# Reading a nanobody interface on a DUF1033 protein

The target is a DUF1033 domain-containing protein from Staphylococcaceae. Its site combines an aromatic patch, several acidic side chains and a leucine-bearing surface formed by strands.

Target sequence: MYKIVTIRTDYEGWWLFDGWKDNIIKEIECHDYDEMVKQYQNLLEKYQTKFTNEVIGKHNIHAFYNNCDLSYCEDCEEDLQIFYSILILNDNSIYTPLPN

Starting nanobody (VHH): QVQLVESGGALVQPGGSLRLSCAASGFTISRSNTRWYRQAPGKEREWVAGILSRGGPTSYEDSVEGRFTISRDDARNTVYLQMNSLKPEDTAVYYCAADDLSSGRYLYLYWGQGTQVTVSS

Here is the predicted structure of the unmutated complex.
């Protein structure tokens, strides 16, 4: 069972601190590998058209952000950059996709 | 007026150690999430380590975990990357990046100019 999840955080989504699942804003369940690959590529392409910036990090996770999308950090007393990161889970574990 | 300046890059033998510094001016680095990235010749820039604001947790790329340590000195407004057990594959230009806290609404990650680390016999 694959899931494609989108998380919204004020850091890149591949940092994966404890409790990171509380930041999931969207889930797509996929029944097999071929469906997962298709849905993942479609979601990446959608975000690539919606966001001006993209960085890739740990586990080949893609994080997307726009220059004006900030969130106020009360503990920091400052605004922080918001990232939307697309992750793949296989049976609730992080799945590392092949590049491309 | 925001500026990040990396320093400490050097030529070092395999197995050696270096400490990189990312000195911030024009903003308070402890209020920002700070990252180290690196770029080897002919390769994409890759994330190395990060530290959350206000004494926050740290996270590392798998290939450096256990060898590199990111830390922050609030009094010096500086983030460090302590690099131990250096390997030739650690050769790269190392960049720090932090949230832009003092500029207008059009800059979100502010990047330094980079410091060269070379690990070679």
């Amino acid at each position: 069972m694959y899931k494609i999840v989108t998380i919204r955080t004020d850091y890149e989504g591949w940092w994966l601190f404890d409790g990171w699942k509380d930041n999931i804003i969207k889930e797509i369940e996929c029944h097999d590998y071929d469906e997962m690959v298709k849905q993942y590529q479609n979601l990446l392409e959608k975000y690539q058209t919606k966001f001006t910036n993209e960085v890739i990090g740990k586990h080949n996770i893609h994080a997307f952000y726009n220059n004006c999308d900030l969130s106020y950090c009360e503990d920091c007393e400052e605004d922080l950059q918001i990232f939307y990161s697309i992750l793949i889970l296989n049976d609730n574990s992080i799945y590392t996709p092949l590049p491309n | 007026q925001v500026q990040l300046v990396e320093s400490g890059g050097a030529l070092v033998q395999p197995g050696g150690s270096l400490r990189l510094s990312c000195a911030a001016s024009g903003f308070t680095i402890s209020r920002s999430n700070t990252r180290w990235y690196r770029q080897a010749p002919g390769k994409e820039r890759e994330w190395v380590a990060g530290i959350l604001s206000r004494g926050g947790p740290t996270s590392y790329e798998d290939s450096v975990e256990g060898r590199f340590t990111i830390s922050r000195d609030d009094a010096r407004n500086t983030v460090y990357l302590q690099m131990n057990s250096l390997k030739p594959e650690d050769t790269a230009v190392y960049y720090c990046a932090a949230d832009d806290l003092s500029s207008g609404r059009y800059l979100y990650l502010y990047w330094g100019q980079g410091t060269q680390v070379t690990v070679s016999s």

Numbering runs sequentially along each chain, not by an antibody scheme. All structures and binding effects are computed, not measured, and may be mistaken.

At the start, the binder's Arg35, Trp47, Leu52, Pro57 and Ser59 cover the target's aromatic patch of Tyr11, Trp14, Trp15 and Phe17. Binder Arg31, Arg35 and Asp62 form salt bridges with target Glu77, Glu12 and Lys58, respectively, while CDR3 lies near target Asn67 and Leu80. Each trial makes substitutions in the incumbent, the best binder so far, and is judged against it.

## Trial 1

Tryptophan in place of Thr34, isoleucine in place of Pro57 and methionine in place of Asp99 are expected to hurt badly. The original residues lie against target Trp15 (only marginally), Phe17 and Leu80, respectively. All three replacements add bulk, so crowding is plausible, but the variant has no reliable pose to show where.

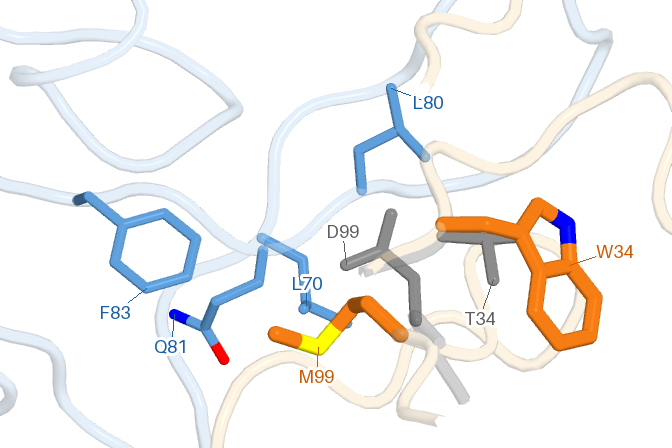
Methionine at 99 and tryptophan at 34, laid onto the incumbent's pose, with old side chains gray, new ones orange and target Leu70, Leu80, Gln81 and Phe83 blue. Here and below, any dashes link polar atoms that lie close in one sampled model; the discussion ignores those that don't recur across predictions.

## Trial 2

Threonine in place of Tyr106, with methionine in place of Leu109, is predicted to be deleterious. In the incumbent's CDR3, Tyr106 rests on target Cys68, and Leu109 on target Tyr65 and Phe83. Losing a ring or adding a more flexible chain could loosen this packing, though the new arrangement is uncertain.

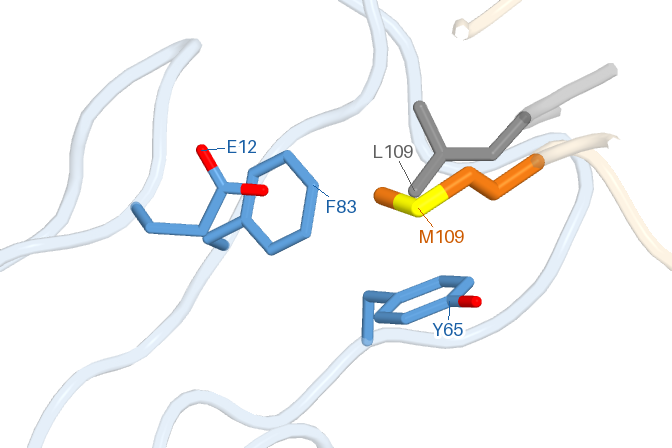
Methionine in place of Leu109, near target Glu12, Tyr65 and Phe83.

## Trial 3

Tyrosine in place of Asn33, in CDR1, is expected to hurt. The asparagine hydrogen-bonds to the backbone of target Asp10. The variant cannot be placed confidently, but a long aromatic side chain probably cannot reproduce a bond made by a short amide.

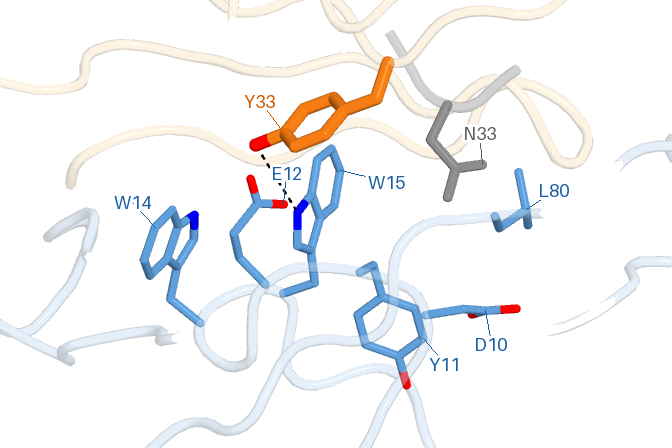
Tyrosine in place of Asn33, near target Asp10, Tyr11 and Trp15.

## Trial 4

Leucine in place of Ser53 and tryptophan in place of Asp99 are predicted to be deleterious. The serine grazes target Cys73 and Cys76, and the aspartate meets target Leu80. Either spot may lack room for a large hydrophobic group, although no dependable pose confirms this.

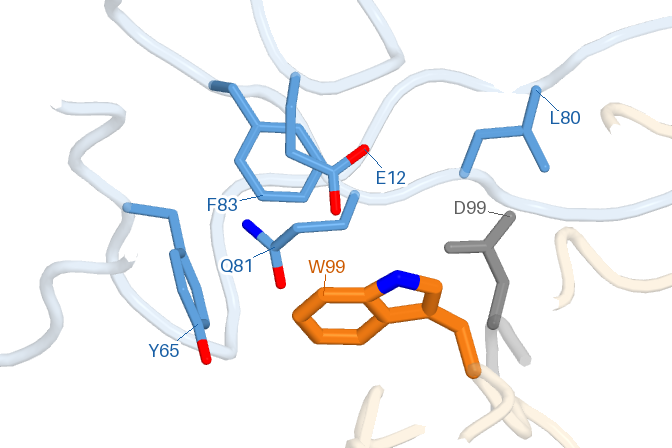
Tryptophan in place of Asp99, near target Leu80, Gln81 and Phe83.

## Trial 5

Lysine in place of Asn33 is predicted to be strongly deleterious. A positive charge might seem suited to target Asp10, but the asparagine's partner is that residue's backbone. Neither lysine nor tyrosine yields a trustworthy pose, suggesting that this position needs a short hydrogen-bonding group.

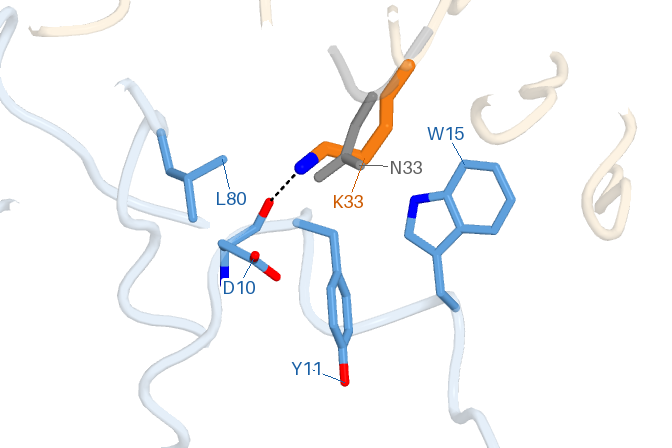
Lysine in place of Asn33, near target Asp10, Tyr11 and Trp15.

## Trial 6

Methionine in place of Arg31, alanine in place of Pro57 and valine in place of Asp100 are expected to help, and all three enter the incumbent. The methionine gives up the salt bridge to target Glu77, the alanine keeps the contact with target Phe17, and position 100 has no steady partner before or after.

Elsewhere, binder Arg54 gains a salt bridge to target Asp10, and binder Leu107 settles against target Leu80 and Gln81, while binder Tyr108 loses its packing against target Cys68 and Leu70. The benefit may come from this loop rearrangement, but no single substitution can be credited.

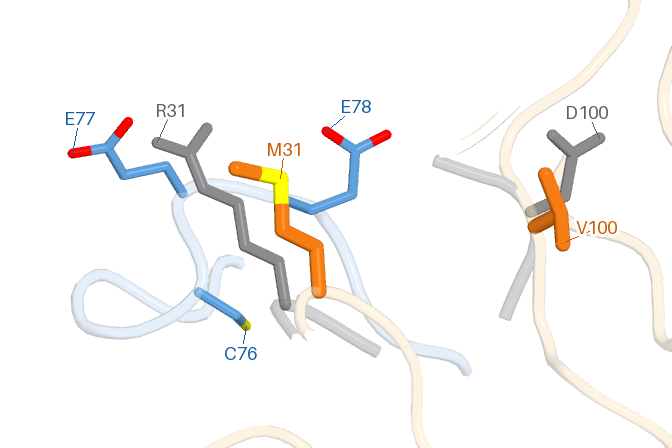
Methionine at 31 and valine at 100, with target Cys76, Glu77 and Glu78.

## Trial 7

Isoleucine in place of Leu52, with phenylalanine in place of Tyr106, is expected to hurt severely. The leucine nestles among target Tyr11, Trp15 and Phe17, and the tyrosine lies on target Asn67 and Cys68. Isoleucine branches closer to the backbone and may fit the aromatic patch poorly. The lost hydroxyl could also matter, and no reliable pose separates these explanations.

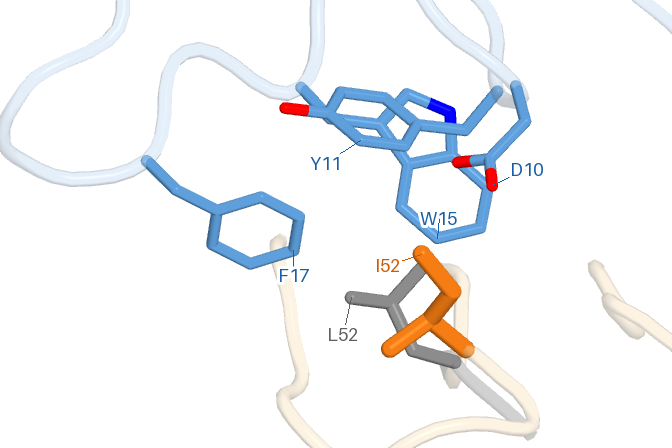
Isoleucine in place of Leu52, laid onto the incumbent's pose beside target Tyr11, Trp15 and Phe17.

## Trial 8

Histidine in place of Leu107, in CDR3, is predicted to be deleterious. The leucine contacts target Leu70, Asp79, Leu80 and Gln81, and its backbone hydrogen-bonds to target Asn67. Histidine still touches both target leucines and bonds to the backbone of target Asp79, but loses the bonds to Asn67. The new polar contact apparently fails to repay that loss.

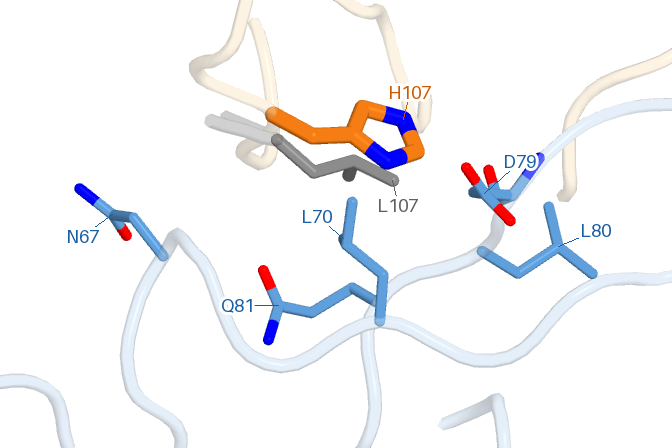
Histidine in place of Leu107, among target Asn67, Leu70, Asp79 and Leu80.

## Trial 9

Arginine in place of Gly50 and asparagine in place of Asp99 are together predicted to be strongly deleterious. The glycine brushes target Trp15, and the aspartate now only skims target Leu80 and Gln81. Arginine may need more space than glycine leaves, but the pose is uncertain and this trial cannot apportion the effect.

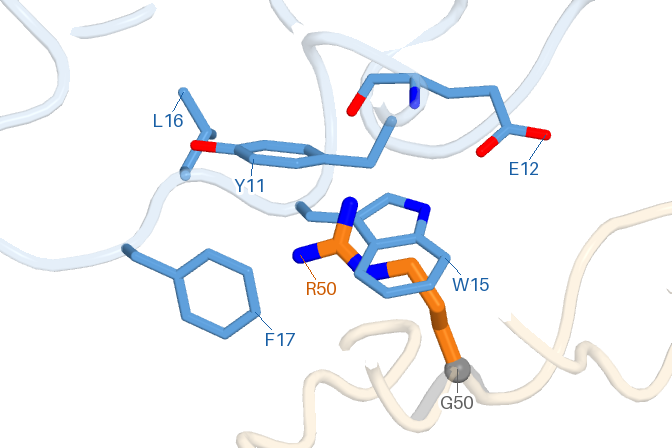
Arginine in place of Gly50, laid onto the incumbent's pose near target Glu12, Trp15 and Phe17.

## Trial 10

Lysine in place of Arg35, aspartate in place of Leu101 and phenylalanine in place of Leu107 are expected to hurt greatly. The variant has no convincing pose, and each change carries a risk. Lysine lacks the flat guanidinium of the arginine that pairs with target Glu12 and rests on target Trp15. Aspartate puts negative charge where leucine grazes target Glu78, and phenylalanine enlarges the residue anchored to target Asn67.

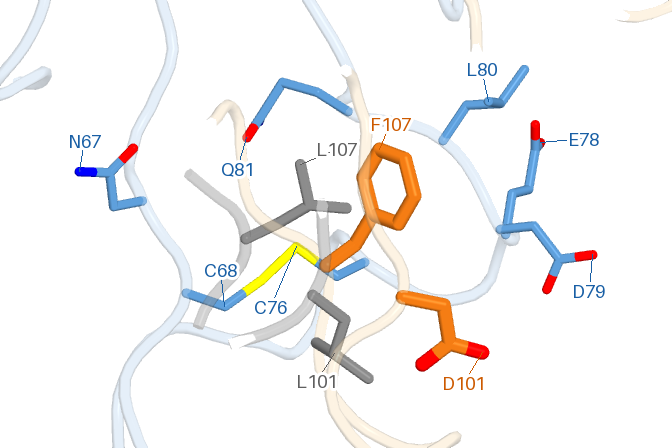
Phenylalanine at 107 and aspartate at 101, with target Asn67, Glu78, Asp79 and Leu80.

## Trial 11

Lysine in place of Arg54, with tryptophan in place of Ser59, is predicted to be highly deleterious. Within CDR2, the arginine pairs with target Asp10 and touches target Cys73. The serine tucks against target Trp15 and Phe17, bonding to the former's backbone. An indole may not fit there, and lysine may pair less well, but the new contacts cannot be read reliably.

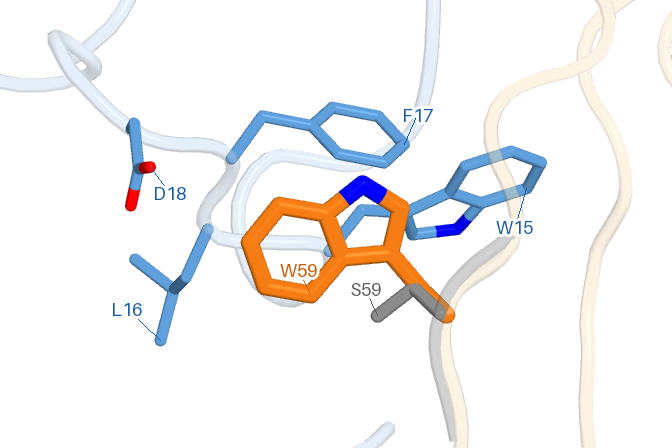
Tryptophan in place of Ser59, laid onto the incumbent's pose beside target Trp15 and Phe17.

## Trial 12

Arginine in place of Met31 and isoleucine in place of Tyr106 are predicted to be beneficial, and both are carried forward. The arginine restores the salt bridge to target Glu77 and leans on target Glu78. The isoleucine retains the contact with target Asn67 but not Cys68. Binder Arg105 also gains a salt bridge to target Asp79, while binder Tyr108 stops packing against target Asn67. Better charge pairing is a plausible explanation, though neither substitution is tested alone.

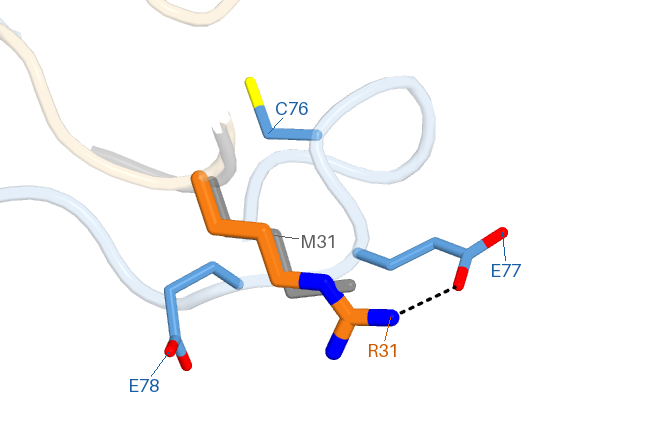
Arginine in place of Met31, near target Cys76, Glu77 and Glu78.

## Trial 13

Tyrosine in place of Ser59 is expected to hurt badly. Both residues have a hydroxyl, but tyrosine holds it much farther out, probably too far to keep serine's bond to the backbone of target Trp15. Although the pose is unresolved, this single substitution supports the idea that a ring crowds the position.

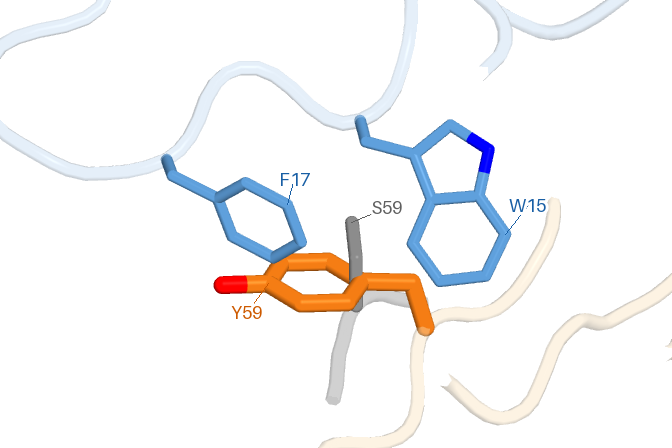
Tyrosine in place of Ser59, beside target Trp15 and Phe17.

## Trial 14

Asparagine in place of Asp99 is predicted to be strongly beneficial, and it joins the incumbent. Aspartate only grazes target Gln81, and asparagine only grazes target Gln81 and Phe83, so contacts do not explain the size of the gain. Removing a negative charge near an acidic surface may be what counts. The result also points to arginine at 50 as the likely problem in trial 9, although the incumbent there differs.

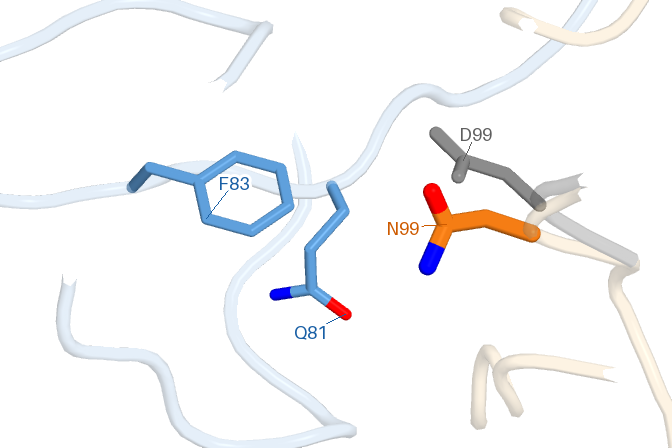
Asparagine in place of Asp99, near target Gln81 and Phe83.

## Trial 15

Tyrosine in place of both Arg54 and Ser59 is expected to hurt severely. The first substitution removes the charge that pairs with target Asp10, and the second repeats the ring beside target Trp15. No dependable pose emerges, and trial 13 suggests that position 59 alone could account for the loss.

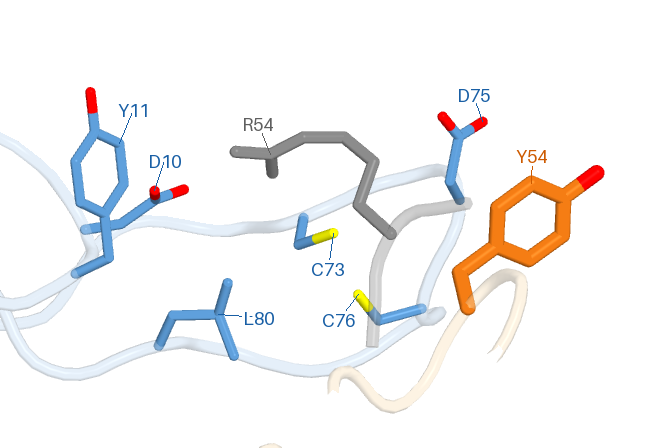
Tyrosine in place of Arg54, near target Asp10, Cys73 and Cys76.

## Trial 16

Leucine in place of Ile106 and phenylalanine in place of Leu107 are predicted to be deleterious. The backbone bonds to target Asn67 survive, the new leucine reaches target Cys68, and the phenylalanine adds target Asp79. Among other shifts, binder Arg31 gains a salt bridge to target Glu78 and binder Ser53 loses its packing against target Cys76. These contacts do not explain the decline: touching more residues need not mean fitting better.

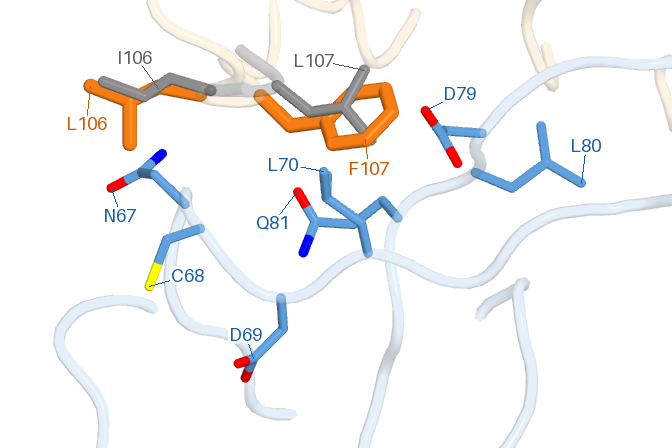
Leucine at 106 and phenylalanine at 107, with target Asn67, Cys68, Leu70 and Leu80.

## What the target wants

The best design is the incumbent from trial 14, predicted to be far better than the start. It carries Ala57, Asn99, Val100 and Ile106, with Arg31 restored.

Final sequence: QVQLVESGGALVQPGGSLRLSCAASGFTISRSNTRWYRQAPGKEREWVAGILSRGGATSYEDSVEGRFTISRDDARNTVYLQMNSLKPEDTAVYYCAANVLSSGRILYLYWGQGTQVTVSS

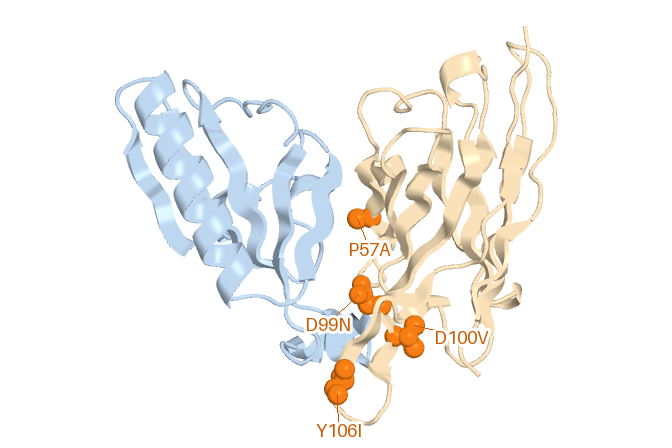
The final complex, with the target pale blue, the binder pale orange and side chains that differ from the start as orange spheres.

At the aromatic patch, the predictions favor a binder with hydrophobic Trp47 and Leu52 alongside small Gly50, Ala57 and Ser59. Short polar side chains, Asn33 and Ser59, suit the target's backbone. In CDR3, they favor leucine at 107, packed against target Leu70 and Leu80 with its backbone bonded to target Asn67, and neutral asparagine over aspartate at 99.

The favored design also matches charges: binder arginines 31, 35 and 54 meet target Glu77, Glu12 and Asp10, and binder Asp62 meets target Lys58. The predictions most directly disfavor tyrosine or lysine at binder position 33, tyrosine at 59 and histidine at 107. Bulky residues at 50 or 99, isoleucine at 52 and phenylalanine at 107 also look risky, though they appear only alongside other substitutions.